The binder covers a largely hydrophobic surface of bacterial 3-oxoacyl-[acyl-carrier-protein] reductase, where an exposed strand edge lies between helices. It is a 92-residue minibinder, and every change below is made to it. All structures and outcomes come from comparing computed models, and none is measured.

Target: MQNAGNIIHTRFDTATSELLDNQYNIHFKGPYLLTVALLPLICDGGRILNITSAATRFYLPDHGPYSAMKGATEVISLYMAKELGERRITVNAVAPGAIASDFGGGLVRDNSEVNKSLAEITPLGRVGQPDDIGAAVAALLSDNMHWVNGQRIEVTGGQSL

Starting binder: MIIVIIVLGDKKYLFGFVDKNGKVKIFEYDPETNEVTIPDDDPEIIDLVAILFGTDKKNRELEVDDDGKIPVPPVSEDEFRKSIAKLLARLR

Folding the sequences together gives this model.
């Protein structure tokens, strides 16, 4: 199966042990252990931002294992936020929705029917652009957001509400 | 692929991601010195740094000094936002 980004597409009943191990390592275990290893380098008052996915909230075809691991990362973000509070380190998750980018082989960017259908279920009337996500991330990392902690923040334009 | 973005002491950024083979990769960006620090000469990290900071120099190889540092152009907050967007589009 062609990898479109780091997602391996499968229905739930055709996922292999190898596929599950791959998605677990990339989307949960790796980021988890990375954060643990980097904790000594983070000054008190720092900020951690995990990138997850809106697909943890709604069904997206062939995204089961990927979405499960992103969901696990959203859960552990709460534990990280609680346990790092004594160091005044915040931990939040950003959950992007559909973006007109190279992600997924460019399907959202290049297929006008897919783009239109996603725009129609998005209250802000369009799919996201990479800059929409980048702006939100930069804002969440700023000092002005120091009291935002333990949150899952969808950056989706309201997709699938 | 997941990105963990960590603010180190309010002055530096640490970017972490996991490649398609499950290998953890990181680099650090210091906006006060305009330098990126990489742990080794990993070509994938160097390419990501070029995406993040070096698009105006696409036929130039970024030079890593003996301390693993790569000088990068100063960036505005708007440029930083666009750079994060490019990185997320590549790595997500």

Is Ile5Phe/Tyr13Glu/Leu88Ser/Arg92Ile likely to harm binding?

Result: Yes, it is predicted to be harmful, and the variant cannot be placed reliably. In the starting design, binder Ile5 and Tyr13 rest against target Leu141, Leu88 against target Ile133, and Arg92 hydrogen-bonds to the backbone of target Pro96. Polar replacements at 13 and 88 may weaken the hydrophobic cover.

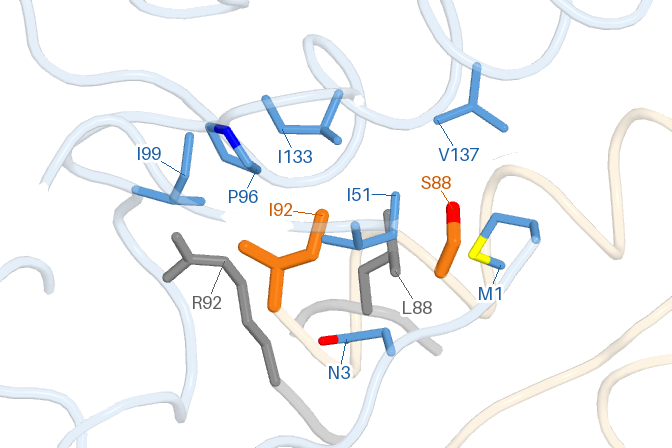
Arg92Ile and Leu88Ser near target Pro96 and Ile133, with old side chains gray, new ones orange and target residues blue. Here and below, any dashes link polar atoms that lie close in one sampled model; the discussion ignores those that don't recur across predictions.

Imagine a variant differing only by Gly9Asp/Arg81Leu. How would its affinity compare?

Result: Predicted affinity is lower, with no dependable placement. Binder Gly9 only grazes target Cys43, while Arg81 lies across target Ala135 and Ala138. Either the added charge or the shorter side chain could be responsible.

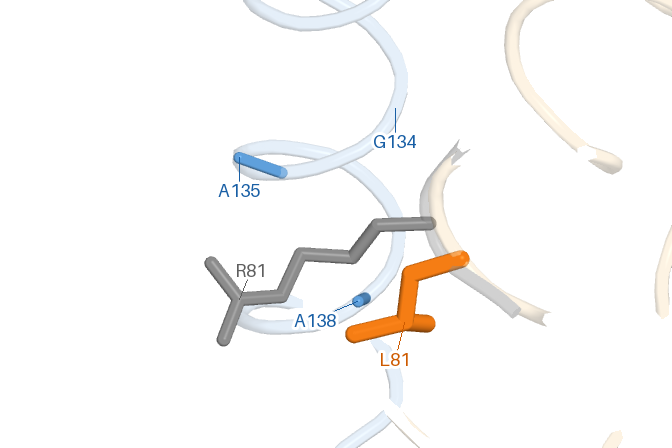
Arg81Leu beside target Gly134, Ala135 and Ala138.

What does Ile3Lys/Ile5Lys do to binding strength?

Result: Predicted strength decreases, and the binder's position becomes uncertain. Both residues lie in its first strand, where Ile5 pairs backbones with target Leu49 and touches target Leu141. Two charges probably suit this hydrophobic edge poorly.

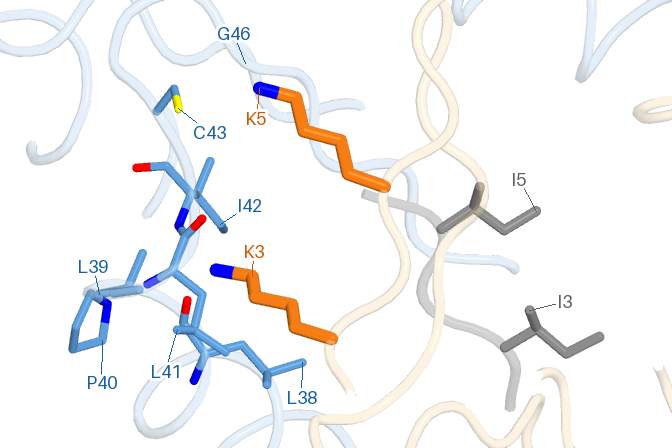
Ile5Lys and Ile3Lys laid onto the earlier design's pose, with target Leu38, Leu41 and Ile42.

With Met1Gln/Lys20Arg, is binding tightened or loosened?

Result: Seemingly neither, in the model, so the changes are not kept. Binder Gln1 still meets target Asn6 but lacks methionine's backbone hydrogen bond to target His27. Loop position 20 goes from faint contact to nothing consistent. Both positions look peripheral.

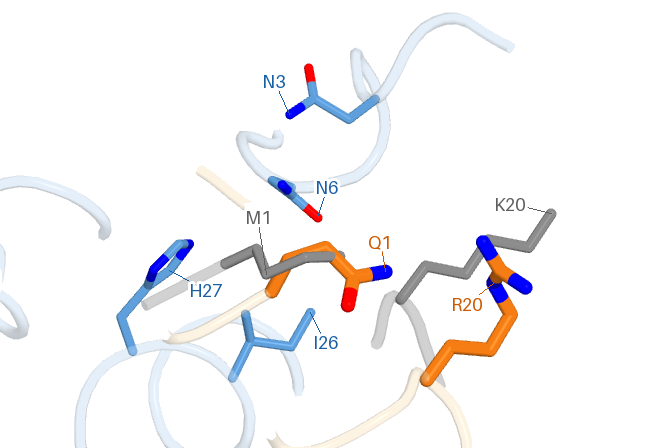
Met1Gln and Lys20Arg near target Asn6, Ile26 and His27.

Does Phe17Met/Ala89Gly reduce how well the binder holds on?

Result: Yes, the predicted hold is reduced, and no clear arrangement emerges. Binder Phe17 only brushes target Leu34, but Ala89 sits against target Pro130. Glycine removes that methyl group and may loosen the binder's second helix.

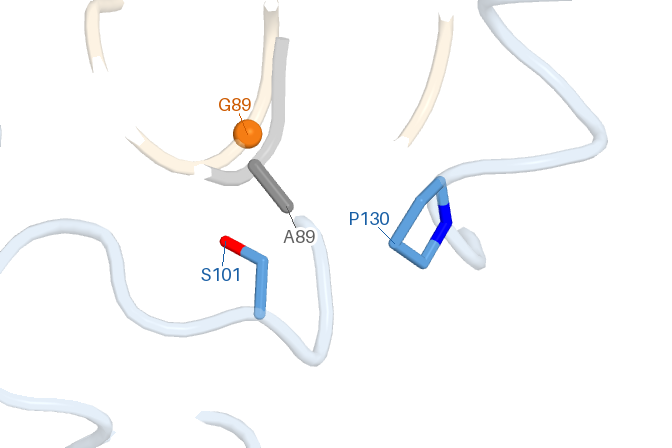
Ala89Gly beside target Ser101 and Pro130.

Is binding lost with Val4Ile/Phe80Leu?

Result: Predicted binding declines, leaving the placement in doubt. Binder Val4 nestles against target Pro31 and Leu34, whereas Phe80 has no lasting target contact. These contacts do not explain why such mild changes hurt.

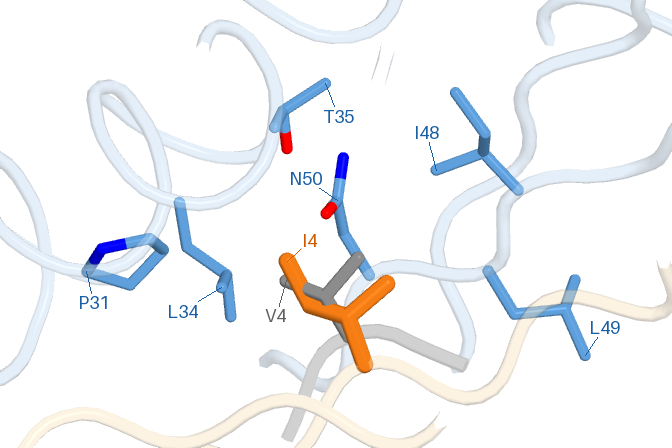
Val4Ile among target Pro31, Leu34 and Thr35.

Is Tyr13Leu/Leu14Gln/Arg81Pro/Lys82Gln likely to be harmful?

Result: Yes, harm is predicted, with no trustworthy complex. Binder Tyr13 and Leu14 cover target Leu141 and Leu38, and Lys82 skims target Asp131. Glutamine at 14 puts a polar group on hydrophobic surface, and proline at 81 could distort the helix.

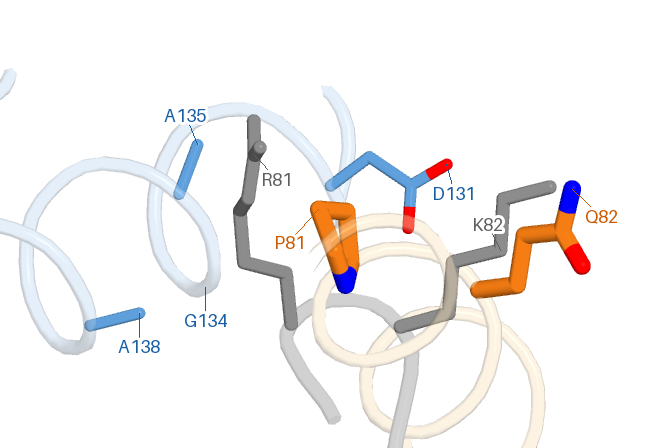
Arg81Pro and Lys82Gln laid onto the earlier design's pose, near target Asp131, Ala135 and Ala138.

How would affinity compare if only Gly22Arg/Arg92Tyr were changed?

Result: It is expected to be lower, and the model cannot settle the binder's position. Binder Gly22 makes no regular target contact, so it may matter for the fold. Tyrosine might also fit less well than Arg92 against target Pro96 and Phe103.

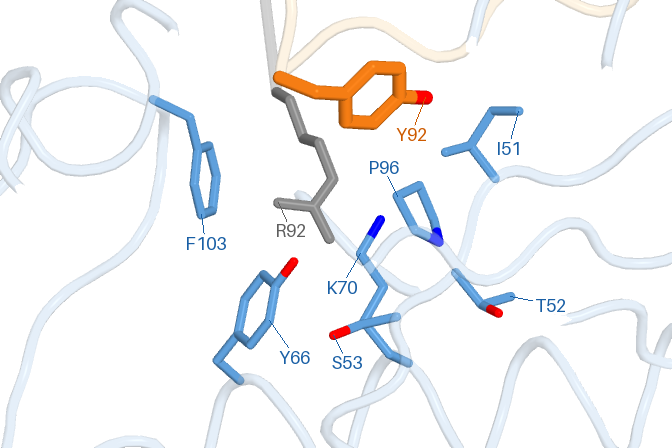
Arg92Tyr near target Tyr66, Pro96 and Phe103.

What is the impact of Ile2Glu/Leu8Lys/Val75Ile on binding strength?

Result: Predicted strength increases greatly, and this becomes the best design so far. Binder position 2 trades contact with target Pro31 for a hydrogen bond to target His27 and a salt bridge with target Lys70. Position 8 leaves target Ile42, reaches Leu141 and pairs backbones with Arg47, despite the like charges. Position 75 stays off the interface.

Binder Val4 now pairs with target Ile51, and Ile5 moves from target Leu141 to Leu34 and Thr35. The strand appears to have slid into a better register, though no single change can take the credit.

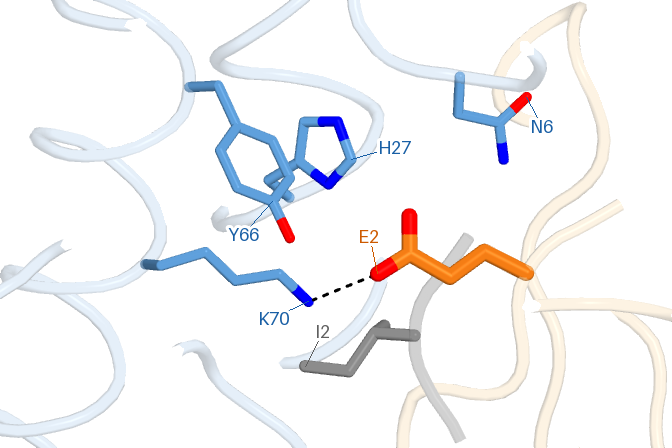
Ile2Glu near target His27 and Lys70, with the old binder laid onto the new pose.

Does Lys20Glu/Leu88Ile/Arg92Leu tighten or loosen binding?

Result: It loosens it, by the look of the model, and the binder shifts. Binder Arg92 hydrogen-bonds to target Tyr66 and the Thr52 backbone, which a leucine side chain cannot do. Position 88 moves from target Ile133 to Val137, while 20 remains marginal. Binder Ile5 pairs with target Leu49 again, suggesting a return to the old register.

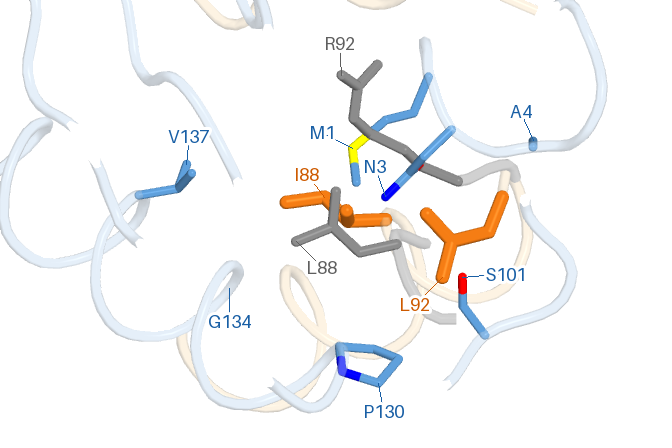
Arg92Leu and Leu88Ile near target Ser101, Pro130 and Val137.

Is the hold on the target reduced by Val4Ser/Arg81Val/Ala85Lys/Leu88Arg?

Result: Yes, the predicted hold is far weaker, with no credible placement. Binder Arg81's salt bridge to target Asp131 becomes impossible. Long, charged side chains at 85 and 88 probably fit poorly against target Pro130 and Ile133, and serine at 4 offers target Pro31 less hydrophobic surface.

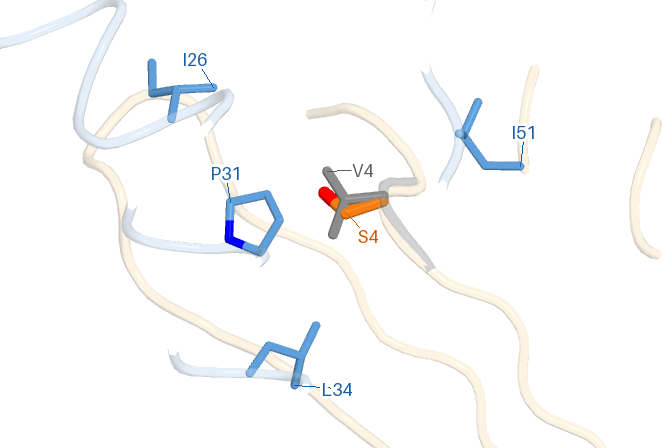
Val4Ser near target Pro31, Leu34 and Ile51.

Is binding lost with Lys8Phe/Phe17Tyr/Ala85Phe/Arg92Gln?

Result: Predicted binding declines sharply as the binder moves. Its backbone pairings with target Arg47 and Ile51 vanish, and Phe8 merely grazes target Gly46. Binder Phe85 reaches target Ile99 and Ile133, its bulk perhaps displacing the helix. Position 92 swaps target Thr52 and Tyr66 for Asn6, and 17 stays marginal.

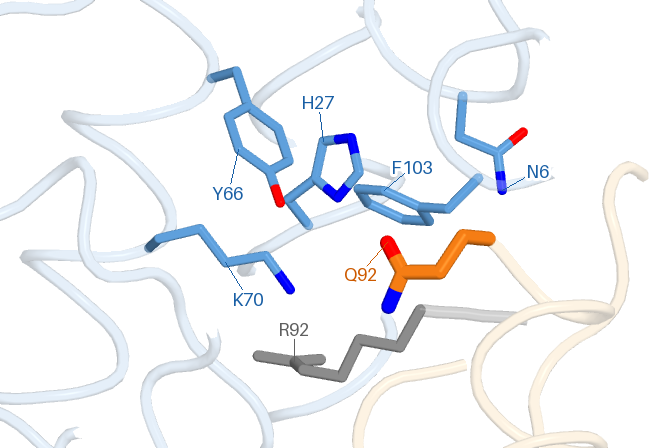
Arg92Gln near target Asn6, Tyr66 and Phe103, with the old binder laid onto the new pose.

Is Leu14Met/Val24Leu likely to harm binding?

Result: No, it is predicted to help, and becomes the best design so far. Binder Leu14 only skims target Leu41 and Ile42, whereas methionine settles against both. Leu24 keeps valine's contacts with target Gly30 and Leu34. Longer hydrophobic side chains probably fill the space over this helix better.

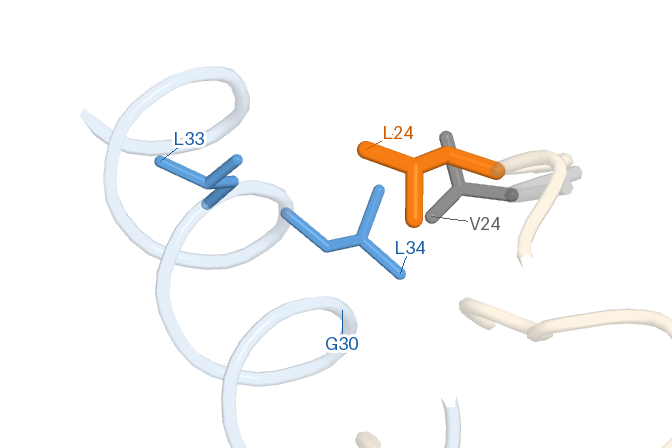
Val24Leu against target Gly30, Leu33 and Leu34.

Imagine adding Ile3Ser/Val4Leu/Gly9Ser/Arg81Tyr. How would affinity compare?

Result: Predicted affinity is higher, and all four changes are kept. Binder positions 3 and 9 previously made only faint contact. Ser3 now hydrogen-bonds to target His27 and the Ile26 backbone, and Ser9 to the backbone of target Cys43. Leu4 keeps its pairing with target Ile51 and now leans on that residue instead of Pro31. Position 81 moves from target Ala135 to Ala138. Together these seem to outweigh binder Glu2 losing its hydrogen bond and salt bridge.

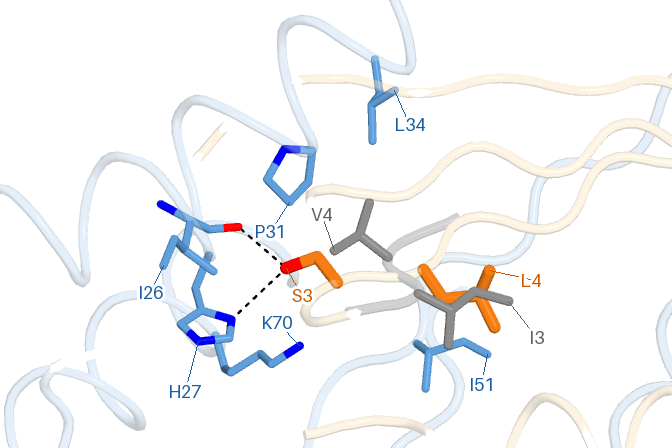
Val4Leu and Ile3Ser near target Ile26, His27, Pro31 and Ile51.

What does Val18Tyr/Ala89Gly do to binding strength?

Result: Predicted strength decreases greatly. Binder Val18 touches target Ile26, Gly30 and Leu34, but tyrosine keeps only Gly30, perhaps because it is too bulky. Gly89 hardly reaches target Pro130, and binder Met14 loses target Leu38.

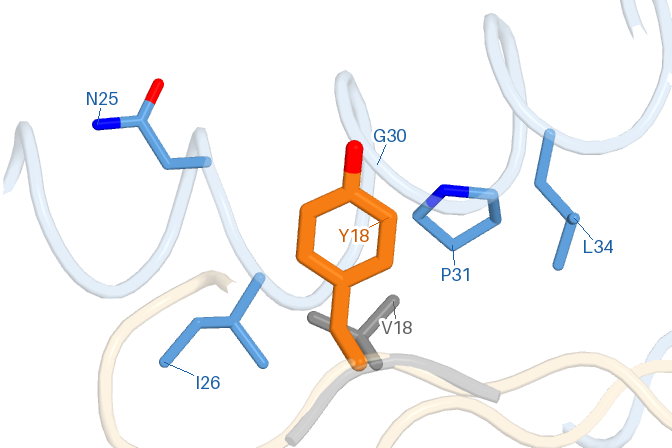
Val18Tyr near target Ile26, Gly30 and Leu34.

The best design overall carries Ile2Glu/Ile3Ser/Val4Leu/Leu8Lys/Gly9Ser/Leu14Met/Val24Leu/Val75Ile/Arg81Tyr. It is predicted to bind far better than the start, with a confidently modelled interface.

Final binder: MESLIIVKSDKKYMFGFVDKNGKLKIFEYDPETNEVTIPDDDPEIIDLVAILFGTDKKNRELEVDDDGKIPVPPISEDEFYKSIAKLLARLR

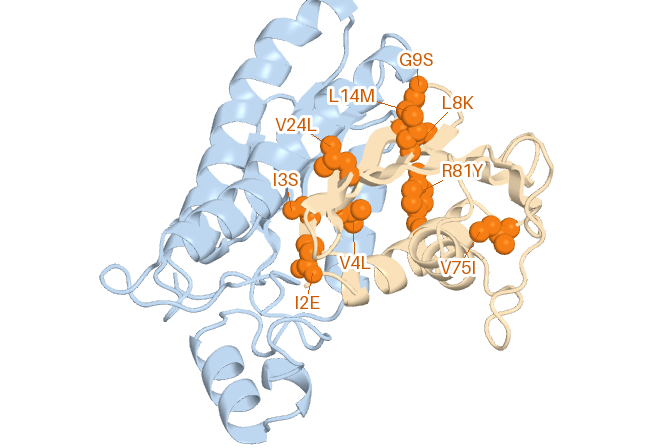
The final complex, with the target pale blue, the binder pale orange and side chains that differ from the start as orange spheres.

For this target, the predictions favor a binder strand whose positions 4, 6 and 8 pair backbones with target Ile51, Leu49 and Arg47, with small hydrogen-bonding side chains at 3 and 9. They favor aliphatic side chains at binder 5, 7, 14, 18, 24 and 26 over the target's hydrophobic stretch from Gly30 to Ile42, and tyrosine at binder 13 and 81 against target Leu141 and Ala138. On the binder's helix, they favor alanine at 85 and 89 against target Pro130, and leucine at 88 against target Ile133.

They disfavor charge at binder 5 and 88, bulk at 18 and 85, and glycine at 89. Every variant replacing binder Arg92 also fares worse, although it makes no clear contact in the final model. Since changes always come in groups, each of these preferences remains an inference.